# Mutating a minibinder against a DUF1064 domain-containing protein

Our target is the DUF1064 domain-containing protein from Limnoglobus roseus.

Target sequence: MPRSRASWGRKGKYNNTRTCVDGIWFDSKLEAARWQELLLLQKAGEITDLRRQVPYRLDVNGFLICRLIVDFTYLDSATGKLVTEDTKGVLTPECAIKLKLMRAIHGIDVQLVRKK

Starting binder sequence: QRNLRFSEFSPIEQFAIRLFLRLIARGKLDRAVNFFDTLSPDQRSYFYRNYGGLADFIREARRRRQ

Structure prediction before any mutation:
Amino acid sequence: MPRSRASWGRKGKYNNTRTCVDGIWFDSKLEAARWQELLLLQKAGEITDLRRQVPYRLDVNGFLICRLIVDFTYLDSATGKLVTEDTKGVLTPECAIKLKLMRAIHGIDVQLVRKK
Amino acid sequence: QRNLRFSEFSPIEQFAIRLFLRLIARGKLDRAVNFFDTLSPDQRSYFYRNYGGLADFIREARRRRQ
């Protein structure tokens, strides 16, 4: 019997194969694979404070323009700096604008993780 | 348990194997030993079969922790 996930499992936009790892459903195999890699990096001490689905508001002069939920954030153990990652199969123009806003508003360069 | 070749490991298992070797190559030996303890038996067998010197180093480091 399928789990209730109607709000997450819309078919039209999301012909991606959803993948479950450790009870977590991911929108794509790429995202799930990156999560597994980051868990190993954390086990190895290469990163700390790994988090997923981290929301950022993109406000200008007190007005909310849009939001971006990034796939992963963590601290690089060697530099102590925050790394923000998002997985993309295809970089849409709308996503590209949000990434520019992340840089302009928060000073964050979101790292795009693509198929190798 | 199994005597898998590198290519027969899953992509995530291959990533873990490469990560261990990277820790060794970069001189992060304490972290490498700790990470080796998290590998599967099949992954450890791979190292014993293909990197005998490294496997002996890991075995000795584990012994010192007791």

Every structure here is a model, and every statement about binding is a prediction computed from it rather than a measurement.

1. We begin with L19M in the binder's first helix, and predicted affinity falls sharply. In the parent, for now our starting design, Leu19 nestles against the target's Leu40, Leu41 and Ala44. With methionine there, the binder cannot be placed reliably. Both side chains are hydrophobic, so this patch may need leucine's particular shape as well as its oiliness.

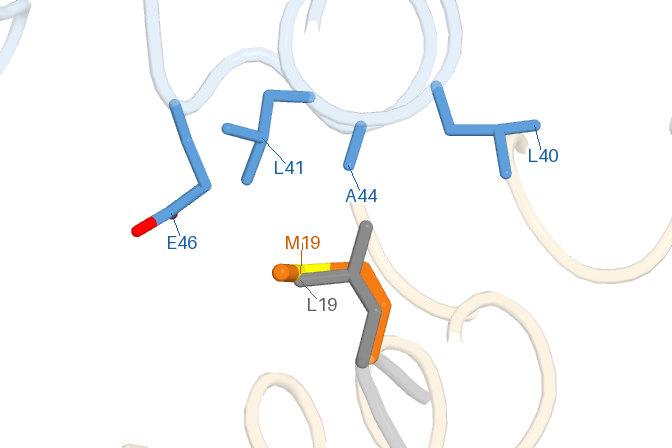
L19M beside target Leu40, Leu41, Ala44 and Glu46, with the old side chain in gray, the new one in orange and target residues in blue. Throughout, dashed lines are the polar contacts of just the one model drawn; only those that persist from model to model count as bonds in the text.

2. F15D/R31K ranks far worse than the parent. Binder Phe15 ordinarily lies against target Glu37, Leu40 and Leu41, while Arg31, on the binder's second helix, hydrogen-bonds to the backbone of target Gly45 and forms a salt bridge with Glu46. The candidate has no dependable pose. An aspartate facing leucines and a glutamate is a plausible cause, though the pair does not isolate it.

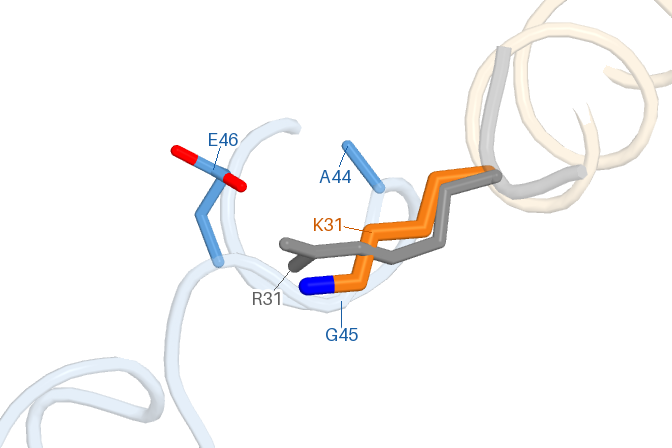
R31K near target Ala44, Gly45 and Glu46, with the candidate laid onto the parent's pose.

3. I12T/A16L is predicted to be very harmful. On the parent's first helix, Ile12 rests on target Gln36, Glu37 and Leu40, and binder Ala16 just grazes that leucine. With less hydrophobic surface at one position and more bulk at the other, the model finds no convincing fit. Either mutation could be responsible.

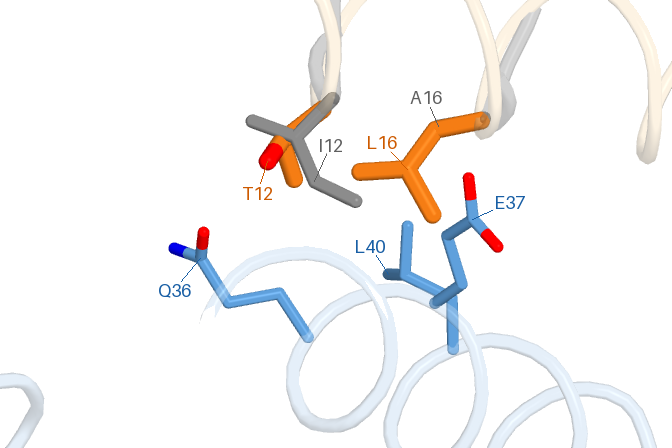
I12T/A16L superimposed on the parent's pose, with target Gln36, Glu37 and Leu40.

4. A16L/L23M is a much poorer predicted binder. Again the binder's small Ala16 grows beside target Leu40, and this time binder Leu23, which leans on target Glu46, becomes a more flexible methionine. The resulting placement is too uncertain for us to read new contacts from it.

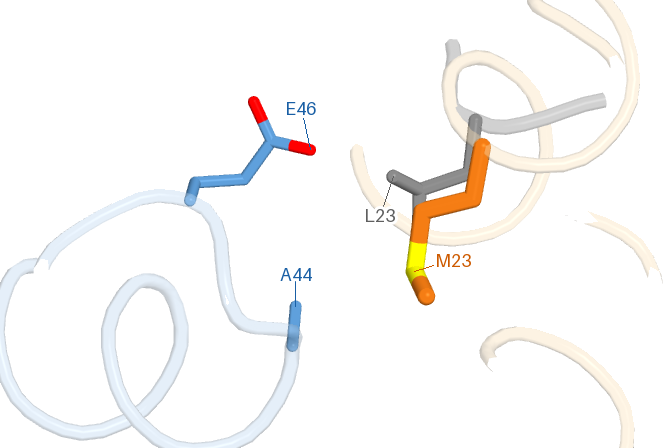
L23M with target Ala44 and Glu46.

5. With F15H alone, the predicted effect is strongly negative. Histidine keeps a ring where the binder's phenylalanine covers target Glu37, Leu40 and Leu41, yet no trustworthy pose emerges. We can infer that a smaller, more polar ring is a poor partner for those leucines.

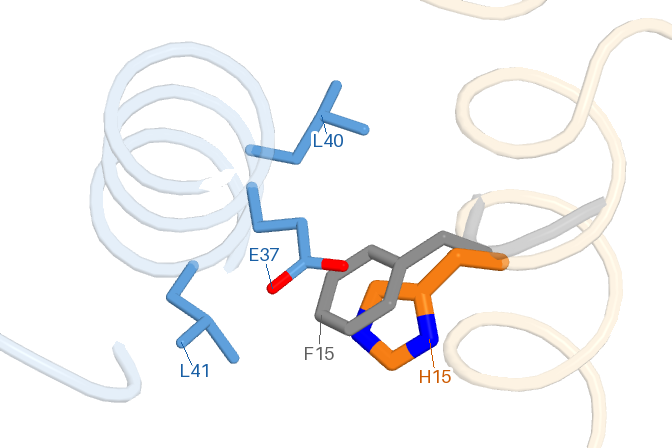
F15H laid onto the parent's pose beside target Glu37, Leu40 and Leu41.

6. I12L is predicted to be harmless, ranking about level with the parent. Leucine meets the same target residues as isoleucine, namely Gln36, Glu37 and Leu40, although elsewhere the salt bridge from binder Lys28 to target Glu46 disappears. The position seems to tolerate different branching when size and hydrophobicity are preserved. With nothing gained, the parent stays.

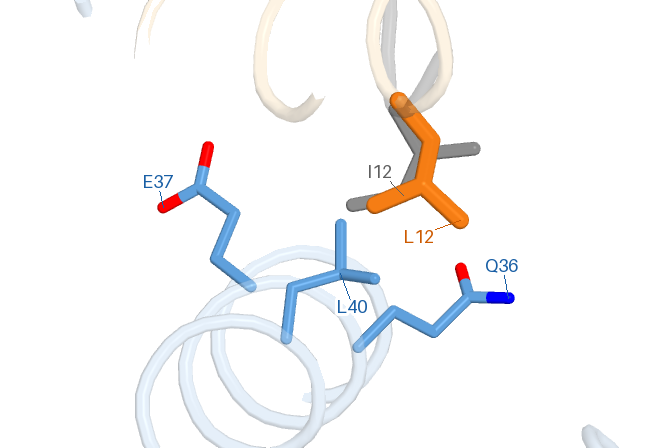
I12L with target Gln36, Glu37 and Leu40.

7. For F15Y/L23Q, predicted affinity falls a long way. Both mutations add polarity: a hydroxyl on the binder ring that faces target Glu37, Leu40 and Leu41, and an amide where binder Leu23 meets target Glu46. The candidate settles into no reliable arrangement. Disturbed nonpolar packing is a reasonable guess, but we cannot divide the blame.

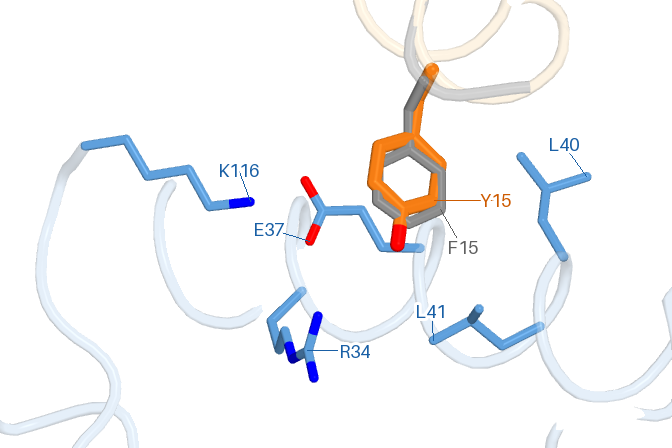
F15Y among target Arg34, Glu37, Leu40, Leu41 and Lys116.

8. F15W ranks worse. Tryptophan still covers target Glu37, Leu40 and Leu41, but binder Arg22 loses its salt bridge to target Glu46, and binder Arg31 its hydrogen bond to the backbone of target Gly45. Perhaps making room for the larger ring nudges the rest of the interface out of register.

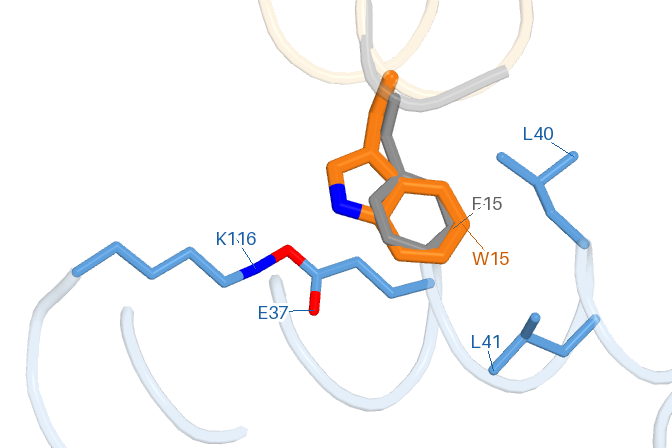
F15W with target Glu37, Leu40, Leu41 and Lys116.

9. I12V/L19Y is predicted to be harmful. The binder's shorter Val12 no longer reaches target Glu37. Its Tyr19 keeps target Leu41 and hydrogen-bonds to Glu46, but leaves Leu40 and Ala44. The pose shifts, bringing binder Thr38 onto target Ala44, while binder Phe15 comes off target Leu40 and binder Arg22 and Leu23 lose their hold on Glu46. The new contacts apparently fail to repay those losses.

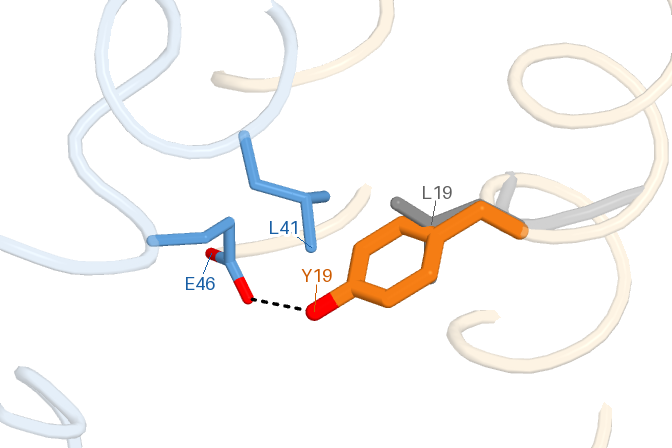
L19Y near target Leu41 and Glu46, with the parent laid onto the candidate's pose.

10. With R31K/Y48N, predicted affinity rises, and this candidate becomes the parent. Binder Lys31 does what arginine does: it sits against target Gly45, hydrogen-bonds to that backbone and pairs its positive charge with Glu46. Position 48, in the binder's third helix, has no lasting target contact as either tyrosine or asparagine. The contacts therefore do not explain the gain, and neither mutation can claim it alone.

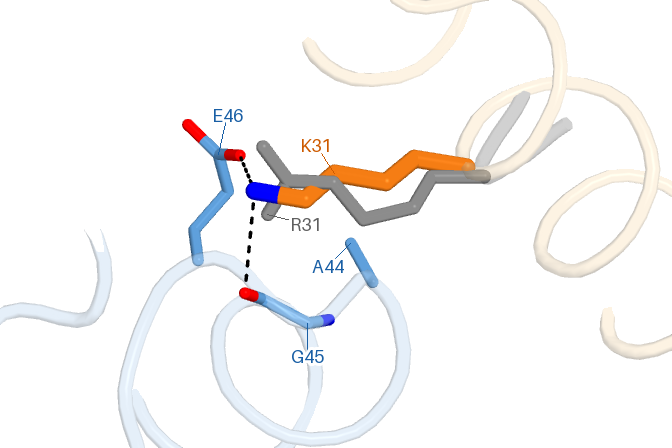
R31K with target Ala44, Gly45 and Glu46.

11. L23F/T38V ranks far worse than the new parent. Binder Phe23 reaches target Ala44 as well as Glu46. On the binder's second helix, Thr38 rests against target Lys43, whereas valine only brushes Lys43 and Leu40. Meanwhile binder Leu19 loses target Leu40 and Ala44, and binder Lys28 loses its salt bridge to Glu46. The bulky ring may be displacing Leu19, though the valine could contribute too.

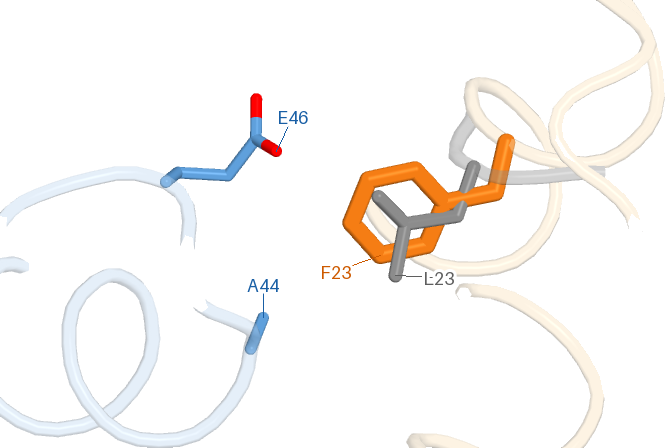
L23F beside target Ala44 and Glu46.

12. The predicted effect of F15L/L19I is strongly negative. In the parent, Phe15 and Leu19 share the target's Leu40 and Leu41; after the change, the model cannot dock the binder with any certainty. Both replacements are hydrophobic, which again suggests that shape matters over this patch.

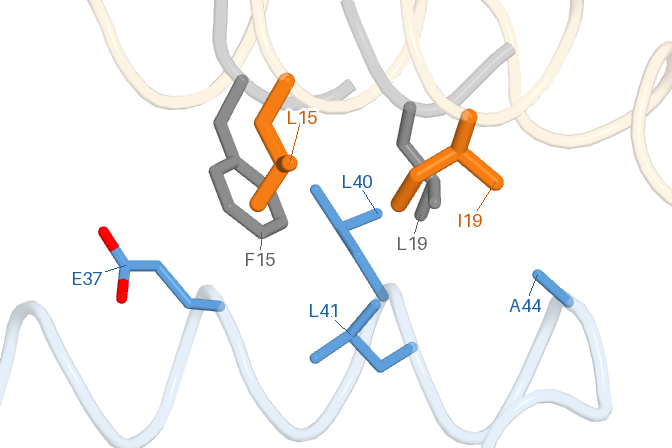
F15L/L19I with target Glu37, Leu40, Leu41 and Ala44.

13. R22H/F35H is a far poorer predicted binder. In this parent, Arg22 only skims target Leu41 and Glu46, but Phe35, on the binder's second helix, lies across target Leu40, Lys43 and Ala44. The histidines yield no credible pose. Losing the phenylalanine's nonpolar face looks the likelier cause, although it is not tested separately.

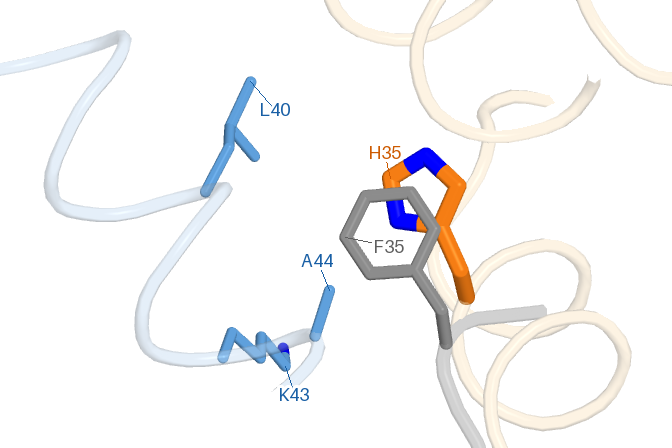
F35H with target Leu40, Lys43 and Ala44.

14. A16L/L23M returns, now on the parent carrying R31K/Y48N, and predicted affinity again falls steeply. This time we can read the contacts. Binder Leu16 engages target Leu40 more fully than alanine, and binder Met23 moves from target Glu46 to Ala44. Binder Arg26 gains a salt bridge to Glu46, and binder Thr38 a hydrogen bond to target Lys43. However, binder Lys31 lets go of both Gly45 and Glu46, a loss that may outweigh the additions.

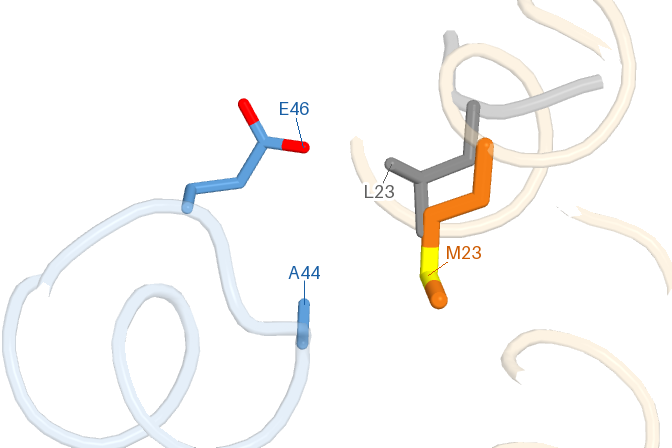
L23M beside target Ala44 and Glu46.

15. D37G is predicted to be helpful, and it joins R31K/Y48N in the parent. This position in the binder's second helix makes no persistent target contact before or after. Removing a negative charge or loosening the helix might act indirectly, but the contacts offer no explanation.

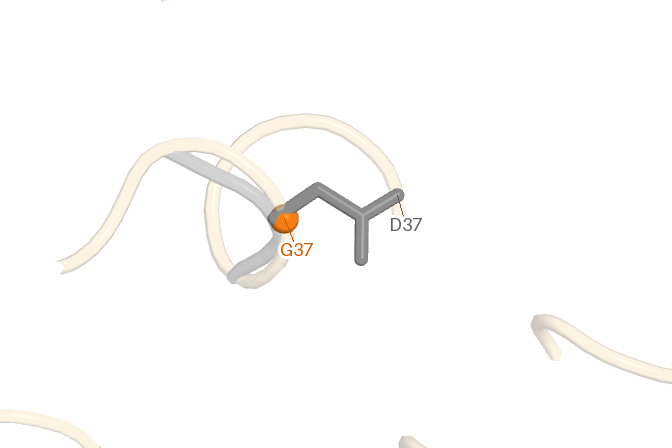
D37G, with no target residue near enough to draw.

16. L23H/K31R ranks far worse. The parent's Leu23 lies against target Glu46, and its Lys31 engages target Gly45 and Glu46; the candidate has no well-defined pose. Since arginine makes those same contacts in the starting design, suspicion falls on the polar histidine, though the reversion may also carry a cost.

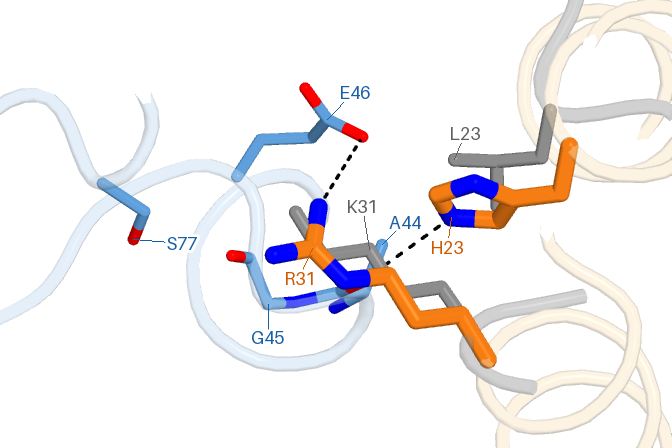
L23H/K31R with target Ala44, Gly45, Glu46 and Ser77.

17. A16G/N34D has a negative predicted effect. Binder Gly16, like alanine, only grazes target Leu40. The faint contact of binder Asn34 with target Lys43 fades with aspartate, so the opposite charges form no steady salt bridge. Binder Lys31 also stops resting against target Gly45. Glycine might weaken the first helix, but we cannot separate the mutations.

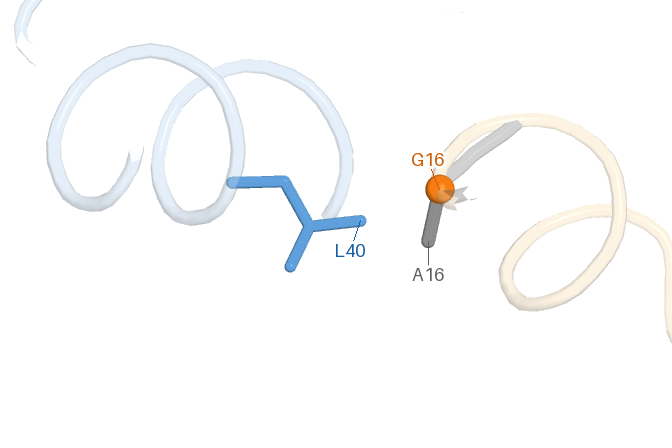
A16G beside target Leu40.

18. I12Q/K28N is a poorer predicted binder. Binder Gln12 touches and hydrogen-bonds to target Gln36, but gives up isoleucine's contacts with Glu37 and Leu40. In the binder's loop, neutral Asn28 cannot keep lysine's salt bridge to target Glu46. Binder Arg26 forms one instead, and binder Thr38 settles against target Lys43, apparently without making up the difference.

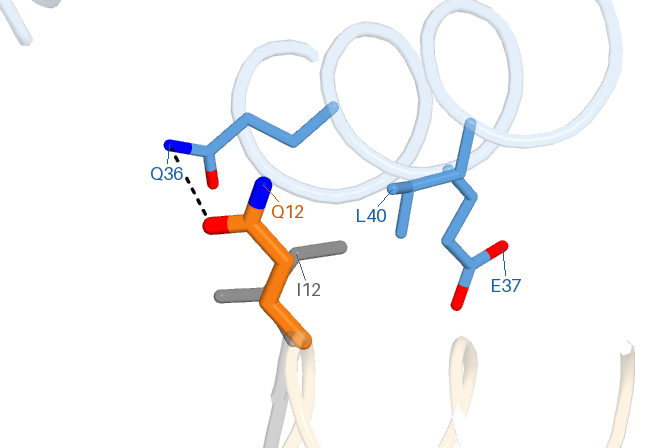
I12Q with target Gln36, Glu37 and Leu40.

19. R65Q leaves predicted affinity about unchanged, and the parent is kept. Neither arginine nor glutamine makes sustained contact with the target from this position in the binder's fourth helix, which fits the neutral result.

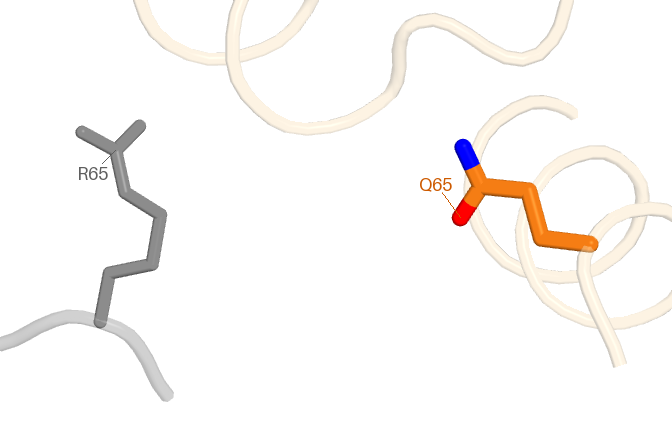
R65Q, with the parent laid onto the candidate's pose and no target residue close enough to show.

The best design overall is candidate 15, which carries R31K/D37G/Y48N. It ranks better than the start, and its interface is modelled with confidence.

Final binder sequence: QRNLRFSEFSPIEQFAIRLFLRLIARGKLDKAVNFFGTLSPDQRSYFNRNYGGLADFIREARRRRQ

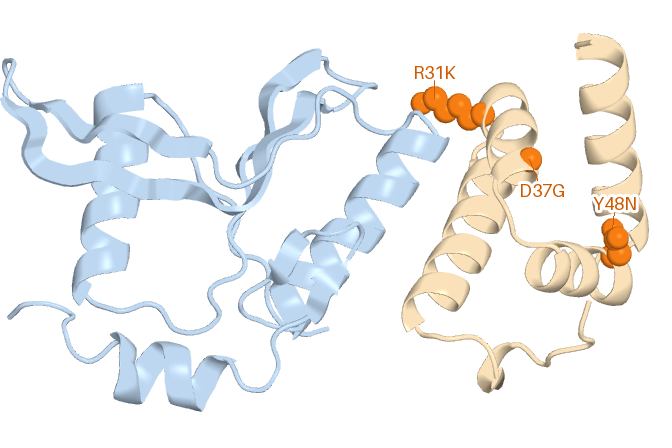
The whole final complex, with the target in pale blue, the binder in pale orange and side chains that differ from the start as orange spheres.

So what does this target want? The predictions favor a closely fitted hydrophobic cover for its helical Leu40, Leu41 and Ala44, supplied by binder Ile12, Phe15, Leu19 and Phe35. Position 12 accepts isoleucine or leucine. Single mutations favor phenylalanine over histidine or tryptophan at 15, and leucine over methionine at 19. The case for phenylalanine at 35 rests on its contacts and one paired change.

At the target's Gly45 and Glu46 loop, the predictions favor binder Leu23 together with positive side chains at 28 and 31, the latter also donating a hydrogen bond to the target backbone. Lysine and arginine can both make the contacts at 31, and the salt bridge from 28 can be lost without an evident penalty. The best design also has Gly37 and Asn48, for reasons the contacts do not reveal.

The predictions argue against polar replacements in the hydrophobic cover, and against changing binder Ala16 or Leu23, although those two are only ever mutated in pairs. Be wary, too, of a new hydrogen bond or salt bridge that comes at the expense of the fit around target Leu40 or the hold on Gly45 and Glu46.